Scientist: The target is CitT, a transcriptional regulatory protein from Halalkalibacterium halodurans, and the binder is a nanobody.

Target sequence: MTKLYKVLIIEDDFRVAQIQEQMVNDHPYFHVISTCRTGGEALDYLSEKAAALDLILLDVYIPDVKGLELLWAIREKFRDVDIMMVTAAKEVDTVQEALRGGIIDYLLKPVQKEVLHQRLDAYVQKRELFGERRQVSQEELDQLRQVQVRVQVGETPLPKGIDRLTLEKVVNALEEAETQGLTAMEGARLIGASRSTVRRYFEYLIHTKKAKAEVNYGDVGRPERRYFLC

Starting nanobody: EVQLVESGGGLVQPGGSLTLSCAASGFTFSKPALVWYRQAPGKKRELVAAITSGGNTYYADSVKGRFTISRDNAKNSVYLQMNSLRAEDTAVYYCARMGPYDWTLDWDYWGQGTLVTVSS

This is the structural model for those sequences.
Amino acid sequence: MTKLYKVLIIEDDFRVAQIQEQMVNDHPYFHVISTCRTGGEALDYLSEKAAALDLILLDVYIPDVKGLELLWAIREKFRDVDIMMVTAAKEVDTVQEALRGGIIDYLLKPVQKEVLHQRLDAYVQKRELFGERRQVSQEELDQLRQVQVRVQVGETPLPKGIDRLTLEKVVNALEEAETQGLTAMEGARLIGASRSTVRRYFEYLIHTKKAKAEVNYGDVGRPERRYFLC
Amino acid sequence: EVQLVESGGGLVQPGGSLTLSCAASGFTFSKPALVWYRQAPGKKRELVAAITSGGNTYYADSVKGRFTISRDNAKNSVYLQMNSLRAEDTAVYYCARMGPYDWTLDWDYWGQGTLVTVSS
């Protein structure tokens, strides 16, 4: 059974908290269990409930908090809870300091639901990569970096008929093919999808300028369209 | 058509209690946040209490501990239980909703209000 991840929102404006709560609760694997409106309220809640939480959505601008003092207080006392920043704070120094605090992501308000869901998907993938393992290999650590890259590739909203998981498989297949490229038939074989499905994804990648196609006239006289990453 | 209709207002003695109701129609009731605002004569409209779609509540400091907001999604209604009423609670009370996913942070529909008078 897929885990239901428990979320705390720390946001002083309940209207913004409502938007975030609605977006999070629309995700099938996440549920907001509380919101806190001050740093003191948040620390009190965590002192009682931190073991029940997976993820905090944290704003920088909280009335009783200077700068990132709340982030550091949470990191000092509650090291096992993951933190994603959701904030209007866009100053480079603030972003850099937050990143040094070991946050999993930094999102600037206003946040589109699709973008938040992509970042939540990446969080789930990272958590599932570790599973209940007690040790990791270097290959597994490198896979964590690949999850981050795939999230960035998928940040643009996808059109109807394009599924993110299938798109990721298509991109990976083109990456492995390098300078040789793939025909729609070769892609279909590699991915386990129909030729027409794979062609639809290749053409989408061309349209978004992430791939190109070339037509080869072989000795047989049948032209074939080969697709390459740009 | 979105409609919000308040009821339950009236005259009450200091220290008394009232329950306000807001009946909603014309939208998926479980999605938006719902709020009670009040406006006393000559004063600006002020937030009293709010309840999110997930049931999390907010209260103005002036009513915290005395008022309780709740929602009943099966009846499409939001309630305000007002206890230990004071003269300064005298106002017209409005129910409102926040539109879904609206980063403008505005209340897009308001009721007509119900008058609460606290007087000895």

Where do they meet?

Colleague: Mainly along the target's helical stretch from F14 to D26, with T35, R37 and the K109 to V111 loop nearby. Numbering runs sequentially along each chain, with no antibody scheme. All structures and outcomes here are computed predictions, not measurements.

Scientist: Binder A33, in CDR1, rests against target Q18. What does A33L do?

Colleague: It gives a predicted loss. The model cannot place this mutant reliably, so there are no new contacts to interpret, but leucine may need more room than the site offers.

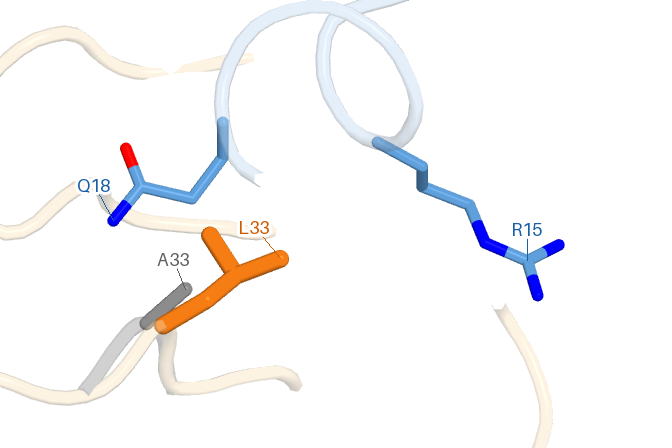
A33L near target R15 and Q18, with the earlier binder overlaid on the new pose, the old side chain gray, the new one orange and target residues blue. These views use one predicted model apiece and draw its polar contacts as dashes; the discussion ignores those that don't recur across predictions.

Scientist: And A50G, in CDR2? That alanine touches target F14.

Colleague: It ranks better and becomes the parent sequence, the base for further edits. Glycine hardly reaches target F14, but binder A33 and T52 now meet that ring, and binder W103 reaches target M23. Binder L47 loses target F14, and binder S53 loses one hydrogen bond to target Q18. Removing the methyl group may let the ring settle closer to the CDRs.

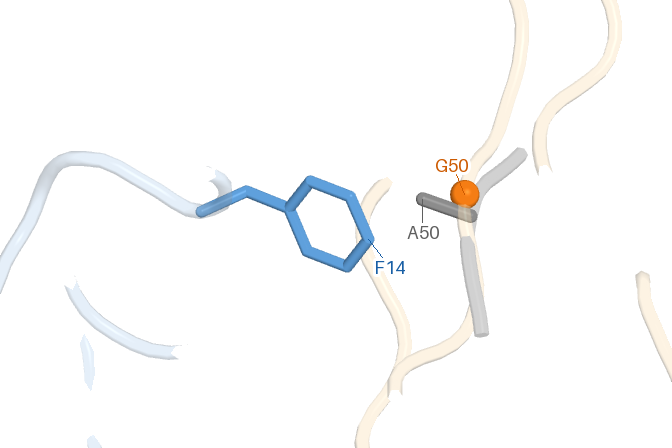
A50G beside target F14.

Scientist: The backbone of binder S53 hydrogen-bonds to target Q18. What about S53R?

Colleague: That is a large predicted loss, with no dependable pose. A backbone bond needs no particular side chain, but a long, charged arginine may keep the loop from approaching closely.

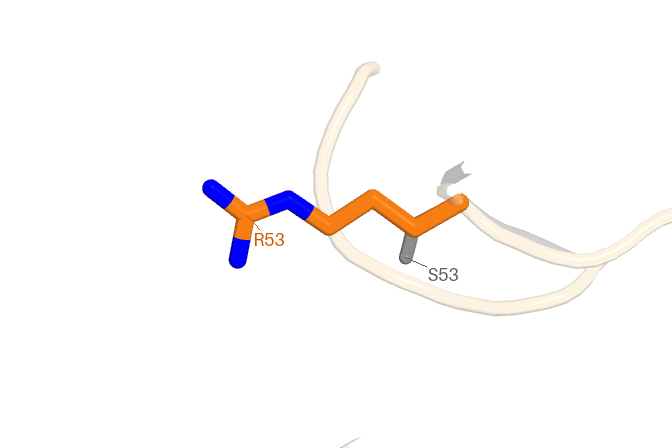
S53R, with the earlier binder overlaid on the new pose.

Scientist: Take V35W, T52L and W107V together. All three original residues touch target F14. Binder T52 also meets target Q18 and hydrogen-bonds to E21, while binder W107 lies against target R15.

Colleague: This mutant is less likely to bind, by the model, and its placement is uncertain. Leucine cannot make threonine's side-chain hydrogen bond, and the other edits redistribute bulk around target F14. Any of them could be responsible.

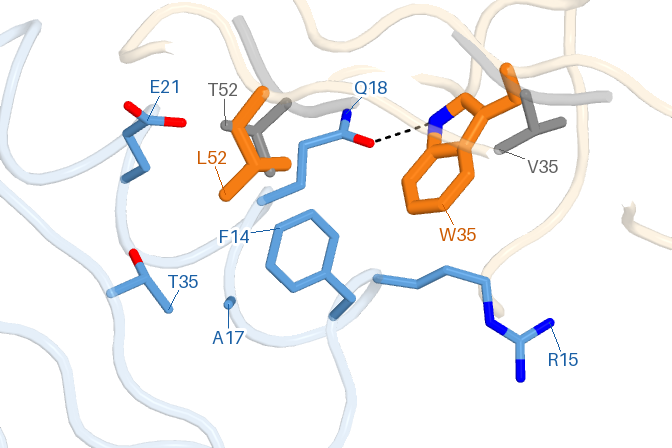
T52L and V35W with target F14, R15, A17, Q18, E21 and T35.

Scientist: How about K31N, T52N and W103F? Besides binder T52, this changes K31, whose backbone bonds to target Q18 and Q22. Binder W103, in CDR3, contacts target V16, I19, M23 and K109 to V111, and hydrogen-bonds to the V111 backbone.

Colleague: It ranks far worse, and no trustworthy pose emerges. Phenylalanine is smaller than tryptophan and lacks its ring NH donor, which is a plausible cost, though the three edits cannot be separated.

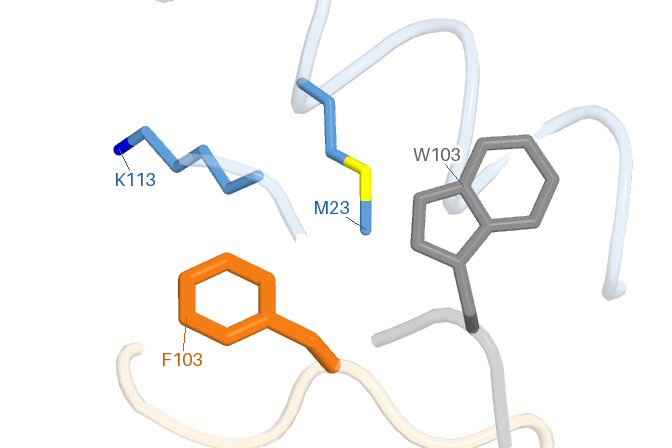
W103F near target M23 and K113, with the earlier binder overlaid on the new pose.

Scientist: What of V35T, G50I and N56H? Binder V35 touches target F14, which G50 only grazes. Binder N56 hydrogen-bonds to target E21 and T35 and lies against S34.

Colleague: They are predicted to diminish binding sharply, leaving the pose unresolved. Isoleucine may crowd target F14, consistent with glycine outranking alanine there. Histidine could also upset the polar contacts.

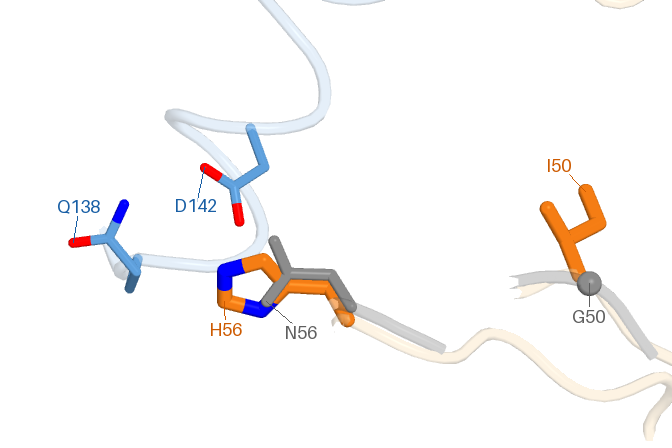
N56H and G50I with target Q138 and D142, and the earlier binder overlaid on the new pose.

Scientist: Consider V35A, M98F and W107F. Binder V35 meets target F14, binder M98 lies across target R15, Q18 and I19, and binder W107 touches target F14 and R15.

Colleague: Together they bring a predicted gain, and all three enter the parent sequence. Both phenylalanines keep their predecessors' partners, while alanine just brushes target F14. Binder S53 regains its bond to target Q18, and binder W103 loses target M23. The contacts change little, so better shape matching is only a guess, and no single edit earns the credit.

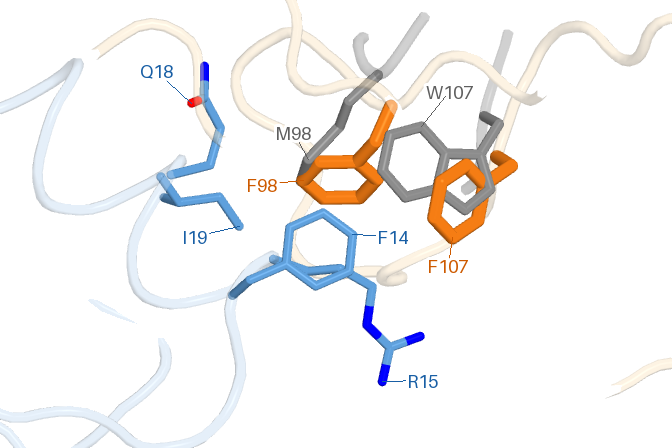
M98F and W107F against target F14, R15, Q18 and I19.

Scientist: In CDR1, P32 skims target Q18, and A33 touches target F14 and Q18. How do P32R and A33H fare?

Colleague: The pair ranks far worse, without a reliable pose. As with leucine, a larger residue at binder position 33 may not fit, although arginine could contribute.

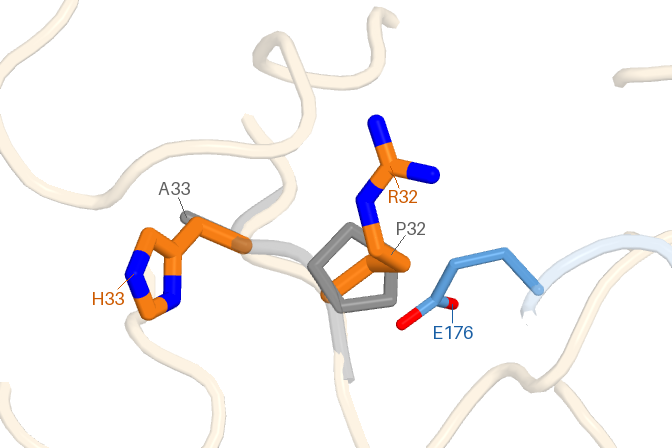
A33H and P32R with target E176, and the earlier binder overlaid on the new pose.

Scientist: Suppose that proline changes by P32H, alongside F98Q, which replaces the ring lying on target R15, Q18 and I19.

Colleague: The result is a predicted loss. Histidine still only skims target Q18. Glutamine touches target R15 and bonds to its backbone, but gives up Q18 and I19. Binder Y101 gains a bond to target K113, while binder K31 loses its bond to target Q18, and binder A33 and T52 leave target F14. The new hydrogen bonds apparently do not repay the lost packing.

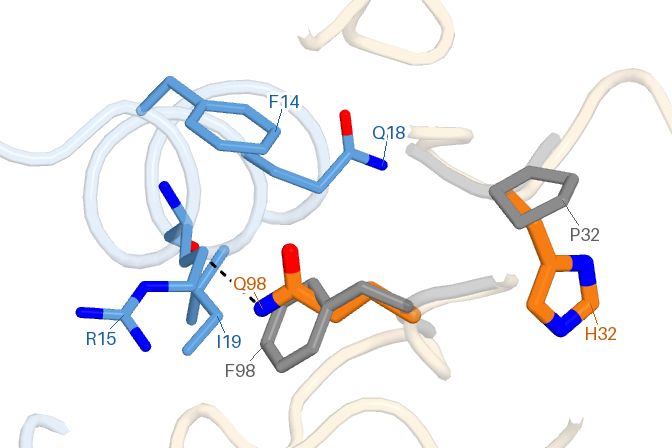
F98Q and P32H with target F14, R15, Q18 and I19.

Scientist: And F98D at that same ring, with S53Q? The serine makes two hydrogen bonds to target Q18.

Colleague: By the model, this mutant is much less likely to bind, and its position is unclear. Burying aspartate's charge near target I19 is probably costly, even with R15 nearby. Glutamine may also be too long for binder position 53.

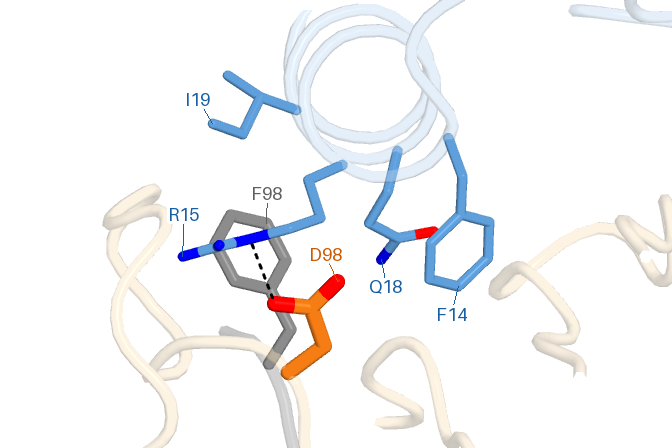
F98D with target F14, R15, Q18 and I19.

Scientist: What happens with P32Y and N56T? The proline has little contact with target Q18, while the asparagine hydrogen-bonds to target E21 and T35.

Colleague: They are predicted to boost binding, so the parent sequence takes both. Tyrosine scarcely touches target Q18. Threonine keeps the bond to target E21 and rests on T35 without bonding to it, and binder T52 adds packing against target E21. The branched threonine might steady CDR2, but the contacts do not show which edit matters.

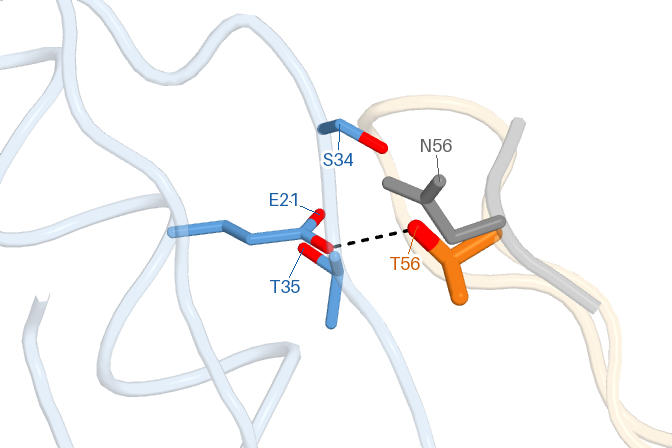
N56T beside target E21, S34 and T35.

Scientist: Binder A35 now sits against target F14. What does A35Q do?

Colleague: It causes a large predicted loss, and the model finds no convincing arrangement. A longer, polar side chain probably suits the space beside that hydrophobic ring poorly.

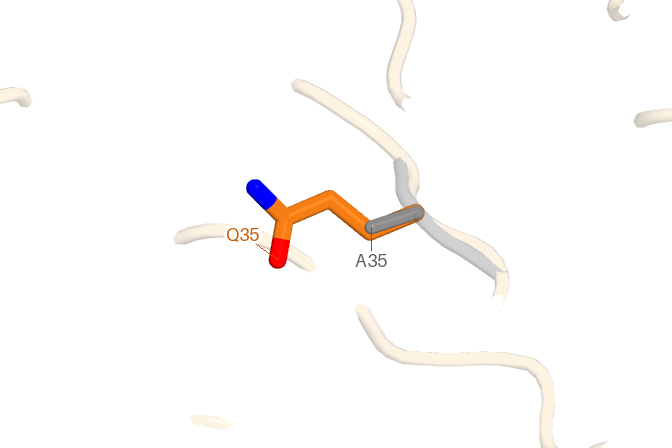
A35Q, with the earlier binder overlaid on the new pose.

Scientist: Binder L105 contacts target R15 and V16, and its backbone bonds to R15. How does L105W compare?

Colleague: It ranks far worse. Tryptophan lies on target I19 and P110 instead, without that backbone bond. Binder L47 loses target F14, binder T52 loses target Q18, and binder K31 switches its bond from target Q18 to Q22. Binder Y37 and S53 gain bonds to target R15 and E21, respectively. The bulky ring seems to shift the interface into a poorer fit.

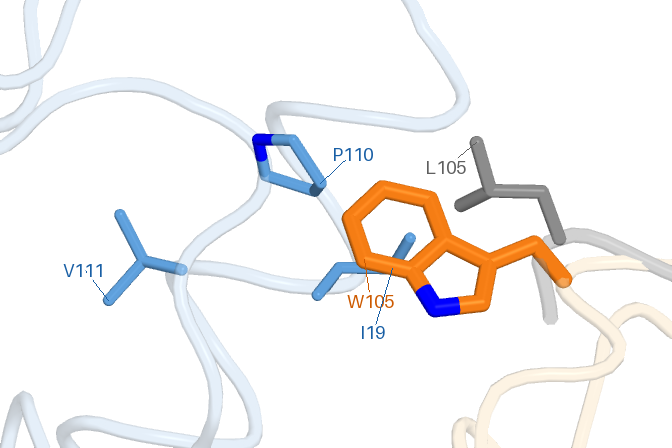
L105W near target I19, P110 and V111, with the earlier binder overlaid on the new pose.

Scientist: And G50V with Y101L? The glycine hardly meets target F14. The tyrosine lies along target Q22, M23 and K113 and hydrogen-bonds to D26.

Colleague: Predicted binding diminishes greatly, with no settled pose. Valine may crowd target F14, and leucine lacks tyrosine's hydroxyl for target D26. Either could explain it.

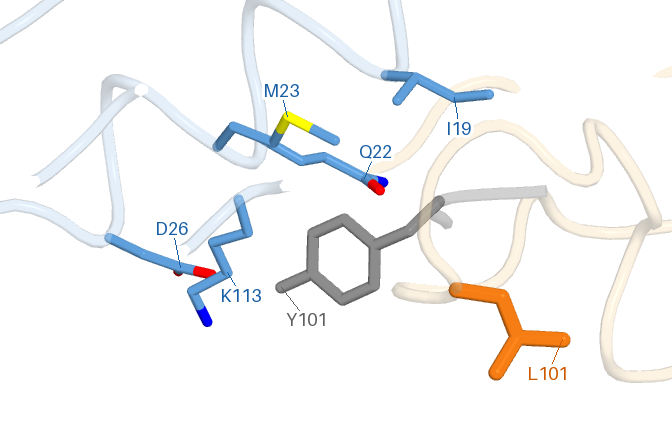
Y101L with target I19, Q22, M23, D26 and K113.

Scientist: Which design ranks best overall?

Colleague: The parent sequence carrying P32Y, V35A, A50G, N56T, M98F and W107F. It ranks far better than the start, with moderate confidence in its predicted interface.

Its sequence: EVQLVESGGGLVQPGGSLTLSCAASGFTFSKYALAWYRQAPGKKRELVAGITSGGTTYYADSVKGRFTISRDNAKNSVYLQMNSLRAEDTAVYYCARFGPYDWTLDFDYWGQGTLVTVSS

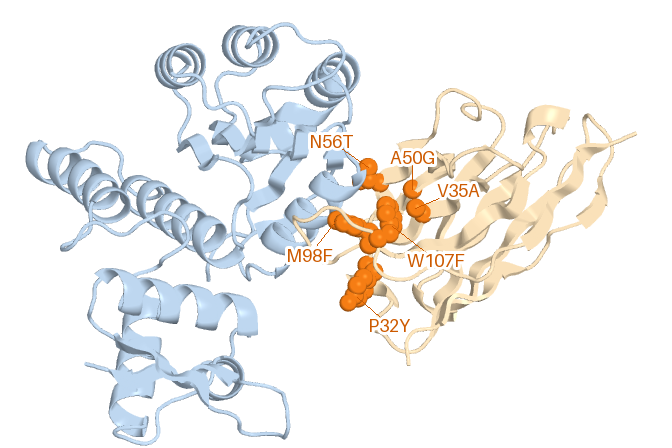
The whole complex, with the target pale blue, the binder pale orange and side chains that differ from the start as orange spheres.

Scientist: So what does this target want from a binder?

Colleague: The predictions favor room for target F14, with small residues at binder positions 33, 35 and 50, and binder L47, Y58 and F107 around the ring. In CDR2, they favor short polar residues, T52, S53 and T56, hydrogen-bonding to target Q18 and E21.

In CDR3, they favor fitted hydrophobic and aromatic side chains: F98 across target R15, Q18 and I19, Y101 reaching target D26, W103 spanning the target's helix and V111 loop, and L105 against target R15 and V16. Several of these preferences rest on grouped edits, as does the warning against a polar residue at binder position 98. The clearest things to avoid, each a predicted loss alone, are the bulkier binder replacements: leucine at 33, glutamine at 35, arginine at 53 and tryptophan at 105.